Biochemist: The site on this target, a UBP-type domain-containing protein from the Terrabacteria group, features a helical arginine that both chains of our antibody Fv reach.

The target sequence is: MRYDATVIDPTVPPSGTGCVECDEVGGWWLHLRRCASCGHIGCCDNSPAQHATAHAAVTGHPVIRSFEPGEDWFWDYRTDSFMHGPPLAPPLHHPLDQPVPGPRGRVPADWRSRLNP

The starting Fv is: VH: DVQLQESGPSLVKPSQTLSLTCSVTGDLNRKDFLSWIRKFPGNRLEYMGYVFGKVDIYYNPSLKSRISITRDTSKNQYYLDLNSVTTEDTATYYCANDPKSYWGQGTLVTVSA VL: DIVLTQSPATLSVTPGNSVSLSCRASQSVESSLHWYQQKSHESPRLLIKFASTLASGIPSRFSGSGSGTDFTLSINSVETEDFGMYFCQQDWGIIPTFGGGTKLEIK

Folding the sequences together gives this model.
Amino acid sequence: MRYDATVIDPTVPPSGTGCVECDEVGGWWLHLRRCASCGHIGCCDNSPAQHATAHAAVTGHPVIRSFEPGEDWFWDYRTDSFMHGPPLAPPLHHPLDQPVPGPRGRVPADWRSRLNP
Amino acid sequence: DVQLQESGPSLVKPSQTLSLTCSVTGDLNRKDFLSWIRKFPGNRLEYMGYVFGKVDIYYNPSLKSRISITRDTSKNQYYLDLNSVTTEDTATYYCANDPKSYWGQGTLVTVSA
Amino acid sequence: DIVLTQSPATLSVTPGNSVSLSCRASQSVESSLHWYQQKSHESPRLLIKFASTLASGIPSRFSGSGSGTDFTLSINSVETEDFGMYFCQQDWGIIPTFGGGTKLEIK
Repeated sequence: MRYDATVIDPTVPPSGTGCVECDEVGGWWLHLRRCASCGHIGCCDNSPAQHATAHAAVTGHPVIRSFEPGEDWFWDYRTDSFMHGPPLAPPLHHPLDQPVPGPRGRVPADWRSRLNP
Repeated sequence: DVQLQESGPSLVKPSQTLSLTCSVTGDLNRKDFLSWIRKFPGNRLEYMGYVFGKVDIYYNPSLKSRISITRDTSKNQYYLDLNSVTTEDTATYYCANDPKSYWGQGTLVTVSA
Repeated sequence: DIVLTQSPATLSVTPGNSVSLSCRASQSVESSLHWYQQKSHESPRLLIKFASTLASGIPSRFSGSGSGTDFTLSINSVETEDFGMYFCQQDWGIIPTFGGGTKLEIK
């Protein structure tokens, strides 16, 4: 598959199984996104903190991939649209037993009321 | 206040698609969920799926291959399509704005030949 | 899939007596467990949210308790208007689920 190697590095593994910034500050997430350039794992725009979008803004890395099981779509912040991308270095999703929303122990009972639309 | 009202056919034949509309009056909170829930004869409730915000839609896995929830934000309407119905899909169908807040009055849909 | 099991399926009670209805979850739902009443030909009505918080406009004879997997709805001094179906519902998981219901009927 052709891809833009200036913004996608398929050899870089994900940074971990949870949102980097949420883990640092004790936050929680709905879904996870993976930076296609550096492997940063951040929380999605529906999550309280929207760390994946903040990461893209700070670093200029414009492409993410879903880090959810069963999903393989990419998103391009430059065009605000879905795109296809090459296979990335494994793992391709967070562990199947990791809760959504997550992580275990930090999700409030009223989490649905705290999401961003 | 928010008001919800379901509309659509009351009789659908087996193998057809059941299509319902939820019309919303009033302002939904941006964090509100619009849900489809059904009640079978015998009083069992099933959460079919919901839409959150502008783009996020979630389906009950038991219905995943047959269900579609869509919306028209200009009309403030939400739509349920359930494909390939059988008599076991006979139920009263509700839309709800986060079931902890507002429910529609419900509409009975009978599936029979 | 989080299964909620309600018991008993039917509960007969004389008005003025108190009752408790049980809801058990197949896995922890924390406190994200809510109780609804549904009378014939009506939409469900929220009674208790988040295990123990009384919903607006609901009489104080209703109360809820529990967390994790075991939950109880209590009705102190049942009134004739209380007869009908009672459902528990969890929204801890990404897809909410309902219990099978308890029918409260006059003895």

Structural biologist: That is Arg112, with numbering sequential along each chain rather than by an antibody scheme. All structures and binding effects here are computed, not measured.

Biochemist: Light-chain Pro96 in CDR-L3 rests against the target's Arg112. What does P96A do?

Structural biologist: Predicted affinity falls. Alanine makes no steady contact, the pose shifts, and heavy-chain Tyr50 loses its hydrogen bond to Arg112. Light-chain Trp92 trades the target's Val107 and Ala109 for Pro99. The proline ring probably helps seat the arginine.

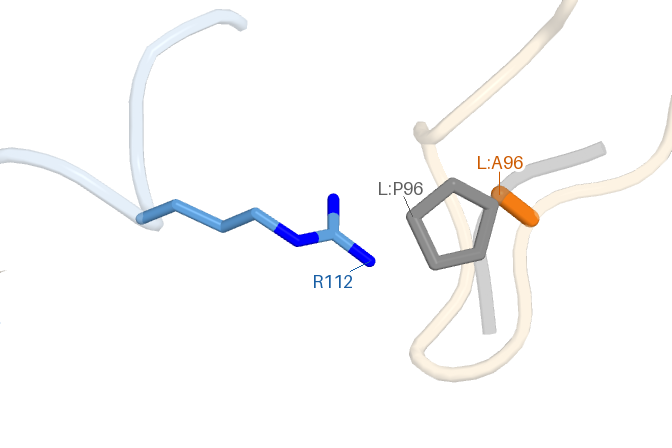
Light-chain P96A beside Arg112, with the old side chain gray, the new one orange and target residues blue. In every panel, a dashed line is a polar contact in that particular model; the text counts only contacts that most of the models share.

Biochemist: Light-chain Ile94 hydrogen-bonds to the same arginine through its backbone. And I94A?

Structural biologist: It ranks far worse, and no reliable binding arrangement emerges. Alanine has the same backbone atoms, so the larger side chain may support the loop.

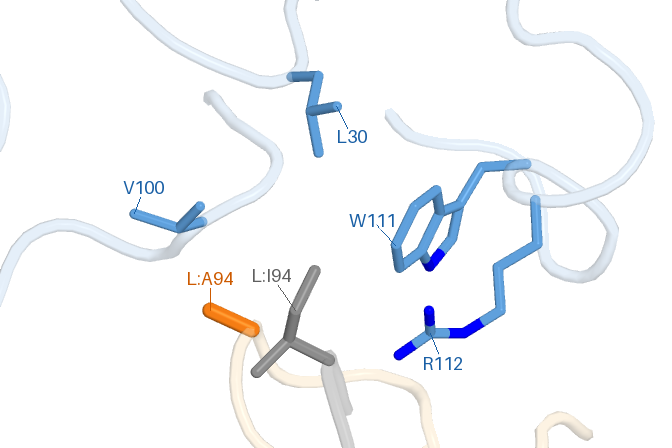
Light-chain I94A with target Leu30, Val100, Trp111 and Arg112.

Biochemist: Heavy-chain Val55 in CDR-H2 has no persistent contact with the target. How does V55I fare?

Structural biologist: The calculation strongly disfavors it. Isoleucine makes no persistent contact either, so the contacts leave this unexplained.

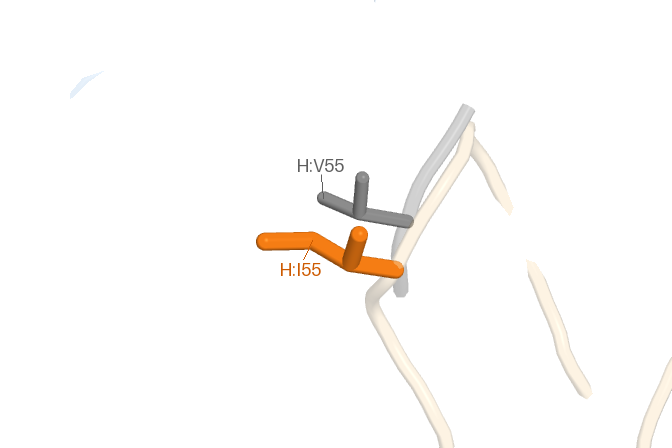
Heavy-chain V55I, with no target residue close enough to draw.

Biochemist: Light-chain Asp91 lies against the target's Arg112 and bonds to it through the backbone. What about D91W?

Structural biologist: That design is predicted to bind far worse, and its placement is uncertain. A bulky indole may crowd the arginine, and it removes a complementary negative charge.

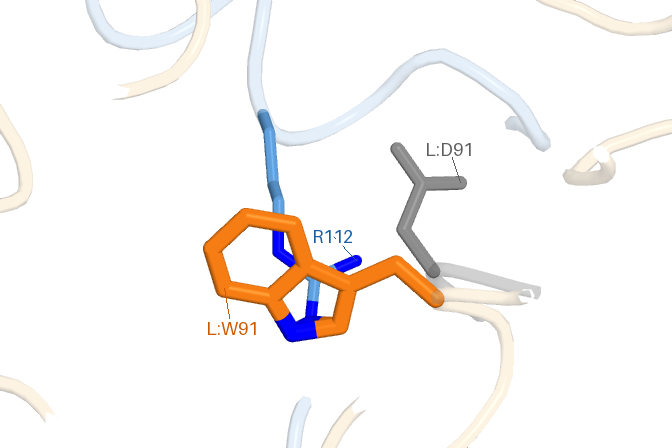
Light-chain D91W with target Arg112.

Biochemist: Heavy-chain Phe52 covers the target's last residues, Leu115, Asn116 and Pro117. What happens with F52W?

Structural biologist: Predicted affinity falls steeply. There is no trustworthy pose to inspect, though the larger ring may fit this stretch poorly.

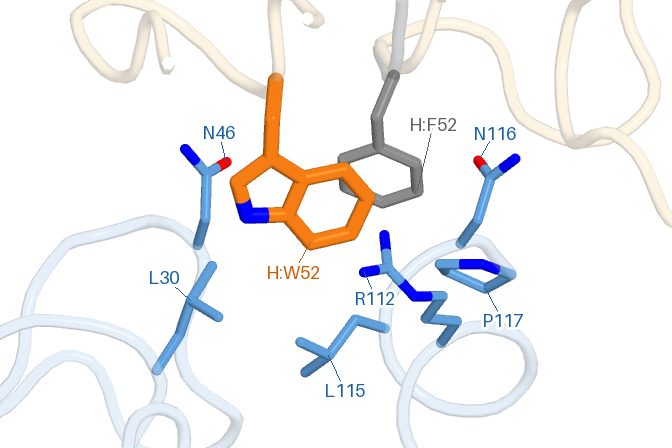
Heavy-chain F52W with target residues including Leu115, Asn116 and Pro117.

Biochemist: Heavy-chain Phe33 in CDR-H1 packs against the target's Arg112. How does F33V compare?

Structural biologist: It ranks worse. Valine loses the contact, presumably because it is too short and lacks the aromatic face that suits an arginine.

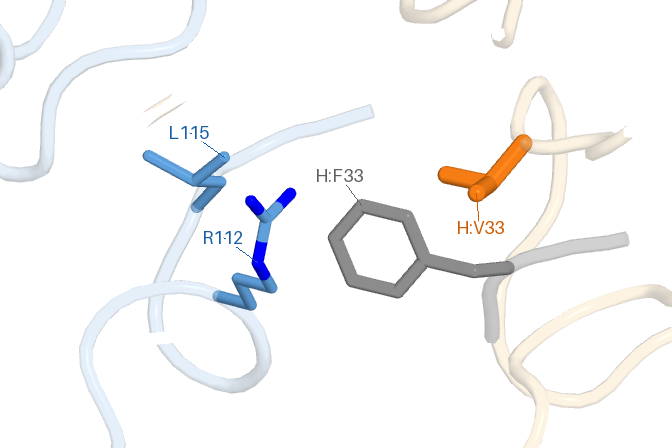
Heavy-chain F33V with target Arg112 and Leu115.

Biochemist: Light-chain Gly93 also offers the target's Arg112 a backbone hydrogen bond. What comes of G93T?

Structural biologist: The calculation favors it, and this design becomes the current lead. The bond stays, and neighboring Ile94 now packs against the target's Val100. Threonine is less flexible than glycine, so it may hold CDR-L3 in a useful shape.

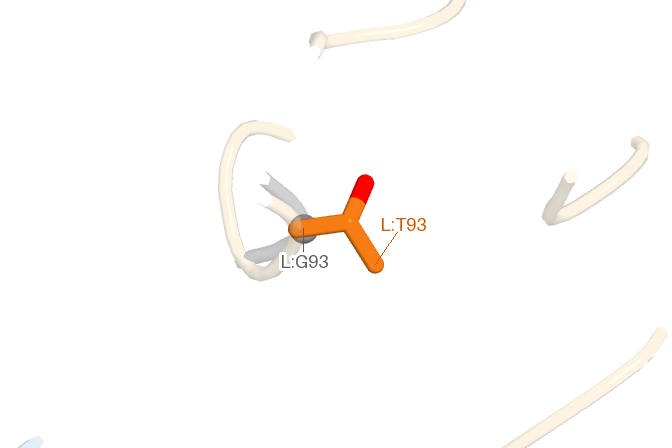
Light-chain G93T, with no target residue close enough to draw.

Biochemist: With Thr93 carried forward, take heavy-chain F52T, at the ring covering the target's Leu115 through Pro117.

Structural biologist: It is predicted to be very damaging. Threonine keeps no steady hold on the target, probably because a small polar group cannot replace that broad surface.

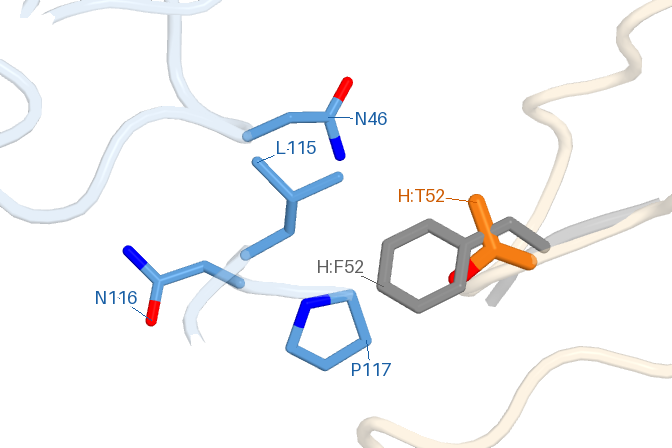
Heavy-chain F52T with target Asn46, Leu115, Asn116 and Pro117.

Biochemist: Light-chain Ile94 now touches the target's Val100 as well as bonding to Arg112. What does I94A do in this background?

Structural biologist: Again it ranks far worse. Alanine keeps both contacts and adds a backbone bond to Val100, but the pose moves. Despite new packing on the target's Trp111 and Asn46 by the heavy chain, heavy-chain Tyr50 loses its bond to Arg112, and light-chain Phe50 and Trp92 lose their packing on Ala109 and Trp111, respectively. Isoleucine's bulk seems to keep the wider interface aligned.

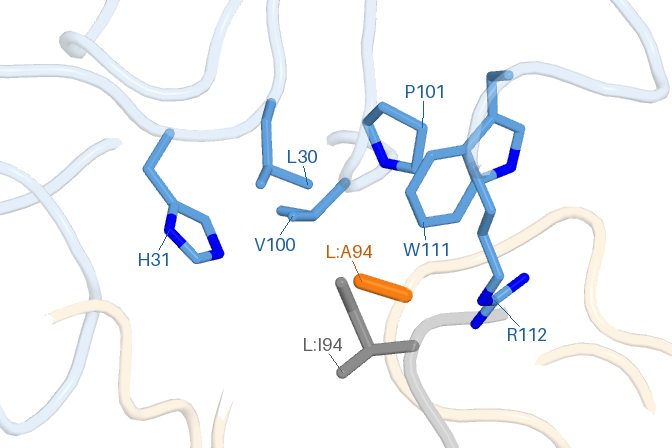
Light-chain I94A with target residues including Val100, Trp111 and Arg112.

Biochemist: Heavy-chain Asp56 in CDR-H2 hydrogen-bonds to the target's Asn46. What does reversing its charge with D56R do?

Structural biologist: Predicted affinity rises, making this the current lead. Arginine still bonds to Asn46, and heavy-chain Tyr58 gains a hydrogen bond to the target's His31. The new positive charge lies near the target's Arg33, which should be unfavorable, so the hydrogen bonding may outweigh that repulsion.

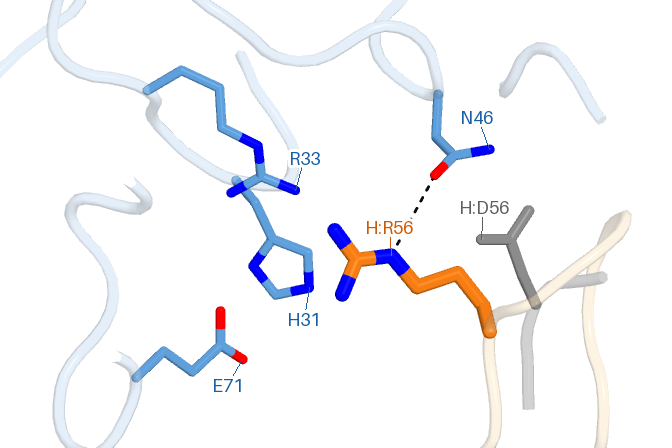
Heavy-chain D56R with target His31, Arg33, Asn46 and Glu71.

Biochemist: The current lead now carries both substitutions. Light-chain Trp92 contacts the target's Val107, Ala109 and Trp111, with a backbone bond to the last. What about W92I?

Structural biologist: It is predicted to bind much worse. Only the backbone bond survives. Being hydrophobic is apparently not enough, and spanning this patch seems to take a wide ring.

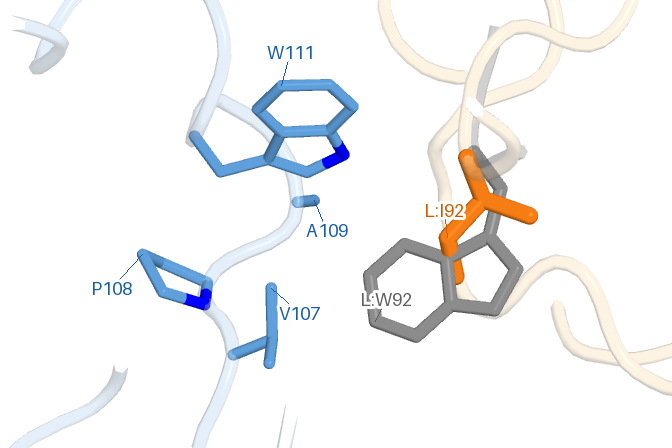
Light-chain W92I with target Val107, Pro108, Ala109 and Trp111.

Biochemist: Back at light-chain Asp91, with its packing and backbone bond to the target's Arg112, how does D91Y fare?

Structural biologist: The calculation disfavors it, although tyrosine keeps both interactions. Like tryptophan, it is large and uncharged, so a small acidic residue may suit this spot better. These designs do not separate size from charge.

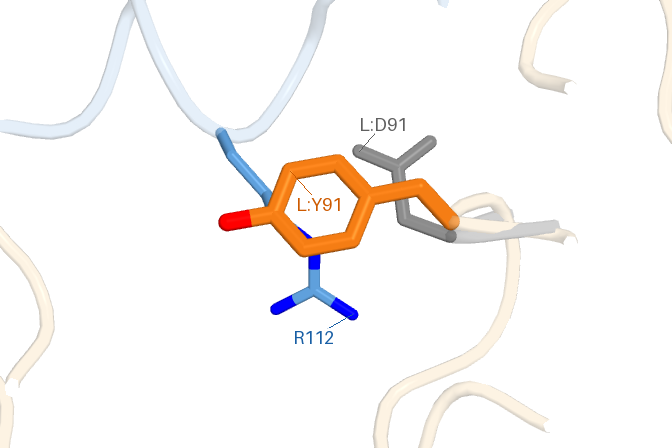
Light-chain D91Y with target Arg112.

Biochemist: Heavy-chain Arg56 bonds to the target's Asn46 and sits near Arg33. And R56H?

Structural biologist: That ranks worse. Histidine bonds to and packs against Asn46 without the like-charge pairing, but heavy-chain Tyr58 reverts from bonding with the target's His31 to merely touching it. Aspartate, arginine and histidine all reach Asn46, so arginine's advantage may lie in supporting that neighboring bond.

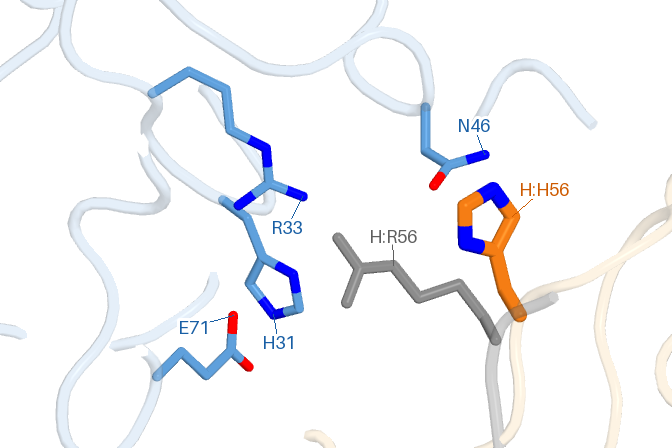
Heavy-chain R56H with target His31, Arg33, Asn46 and Glu71.

Biochemist: In the current lead, heavy-chain Phe52 touches the target's Asn46 along with Leu115 through Pro117. What does F52W do here?

Structural biologist: Predicted affinity falls, though less sharply than before. Tryptophan touches the same residues, so the contacts give no clear reason. Phenylalanine may simply be the closer fit.

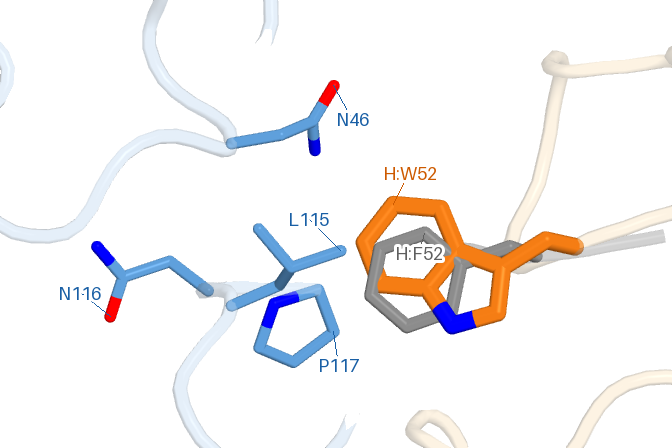
Heavy-chain F52W with target Asn46, Leu115, Asn116 and Pro117.

Biochemist: Light-chain Ala55 in CDR-L2 makes no lasting target contact. What about A55V?

Structural biologist: It is predicted to be tolerated, ranking about the same. Valine also stays clear of the target, and the current lead keeps alanine.

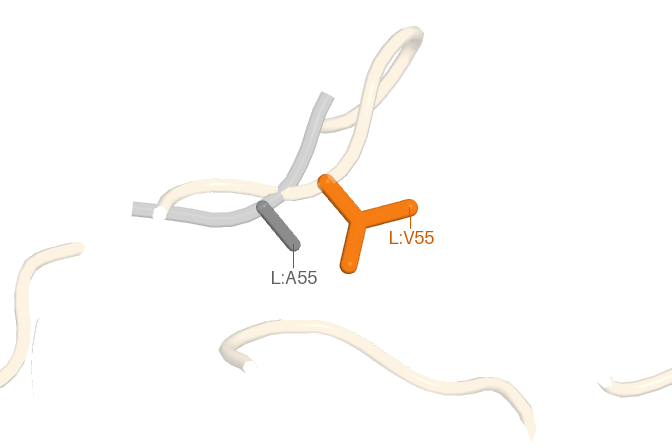
Light-chain A55V, with no target residue close enough to draw.

Biochemist: Which design is best overall?

Structural biologist: The one with light-chain G93T and heavy-chain D56R. It is predicted to bind far better than the start, with a confidently modelled interface.

Its sequence is: VH: DVQLQESGPSLVKPSQTLSLTCSVTGDLNRKDFLSWIRKFPGNRLEYMGYVFGKVRIYYNPSLKSRISITRDTSKNQYYLDLNSVTTEDTATYYCANDPKSYWGQGTLVTVSA VL: DIVLTQSPATLSVTPGNSVSLSCRASQSVESSLHWYQQKSHESPRLLIKFASTLASGIPSRFSGSGSGTDFTLSINSVETEDFGMYFCQQDWTIIPTFGGGTKLEIK

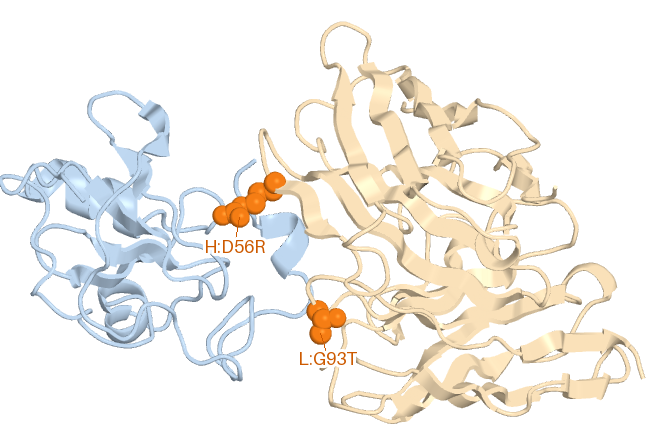
The final complex, with the target pale blue, the binder pale orange and side chains that differ from the start as orange spheres.

Biochemist: So what does this target want from a binder?

Structural biologist: The predictions favor enclosing its Arg112 with the aromatic heavy-chain Phe33, a hydrogen bond from heavy-chain Tyr50, and the backbone of light-chain residues 91, 93 and 94. In that loop they prefer a small acidic residue at 91, threonine over glycine at 93, bulky isoleucine at 94 against the target's Val100, and proline at 96.

Around that center, they favor light-chain Trp92 across the target's Val107, Ala109 and Trp111, heavy-chain Phe52 on its tail, and heavy-chain Arg56 and Tyr58 bonding to its Asn46 and His31. They disfavor trimming the packing side chains, putting large aromatics at light-chain 91, making heavy-chain 52 either larger or small and polar, and placing isoleucine at heavy-chain 55, even though that position has no steady contact.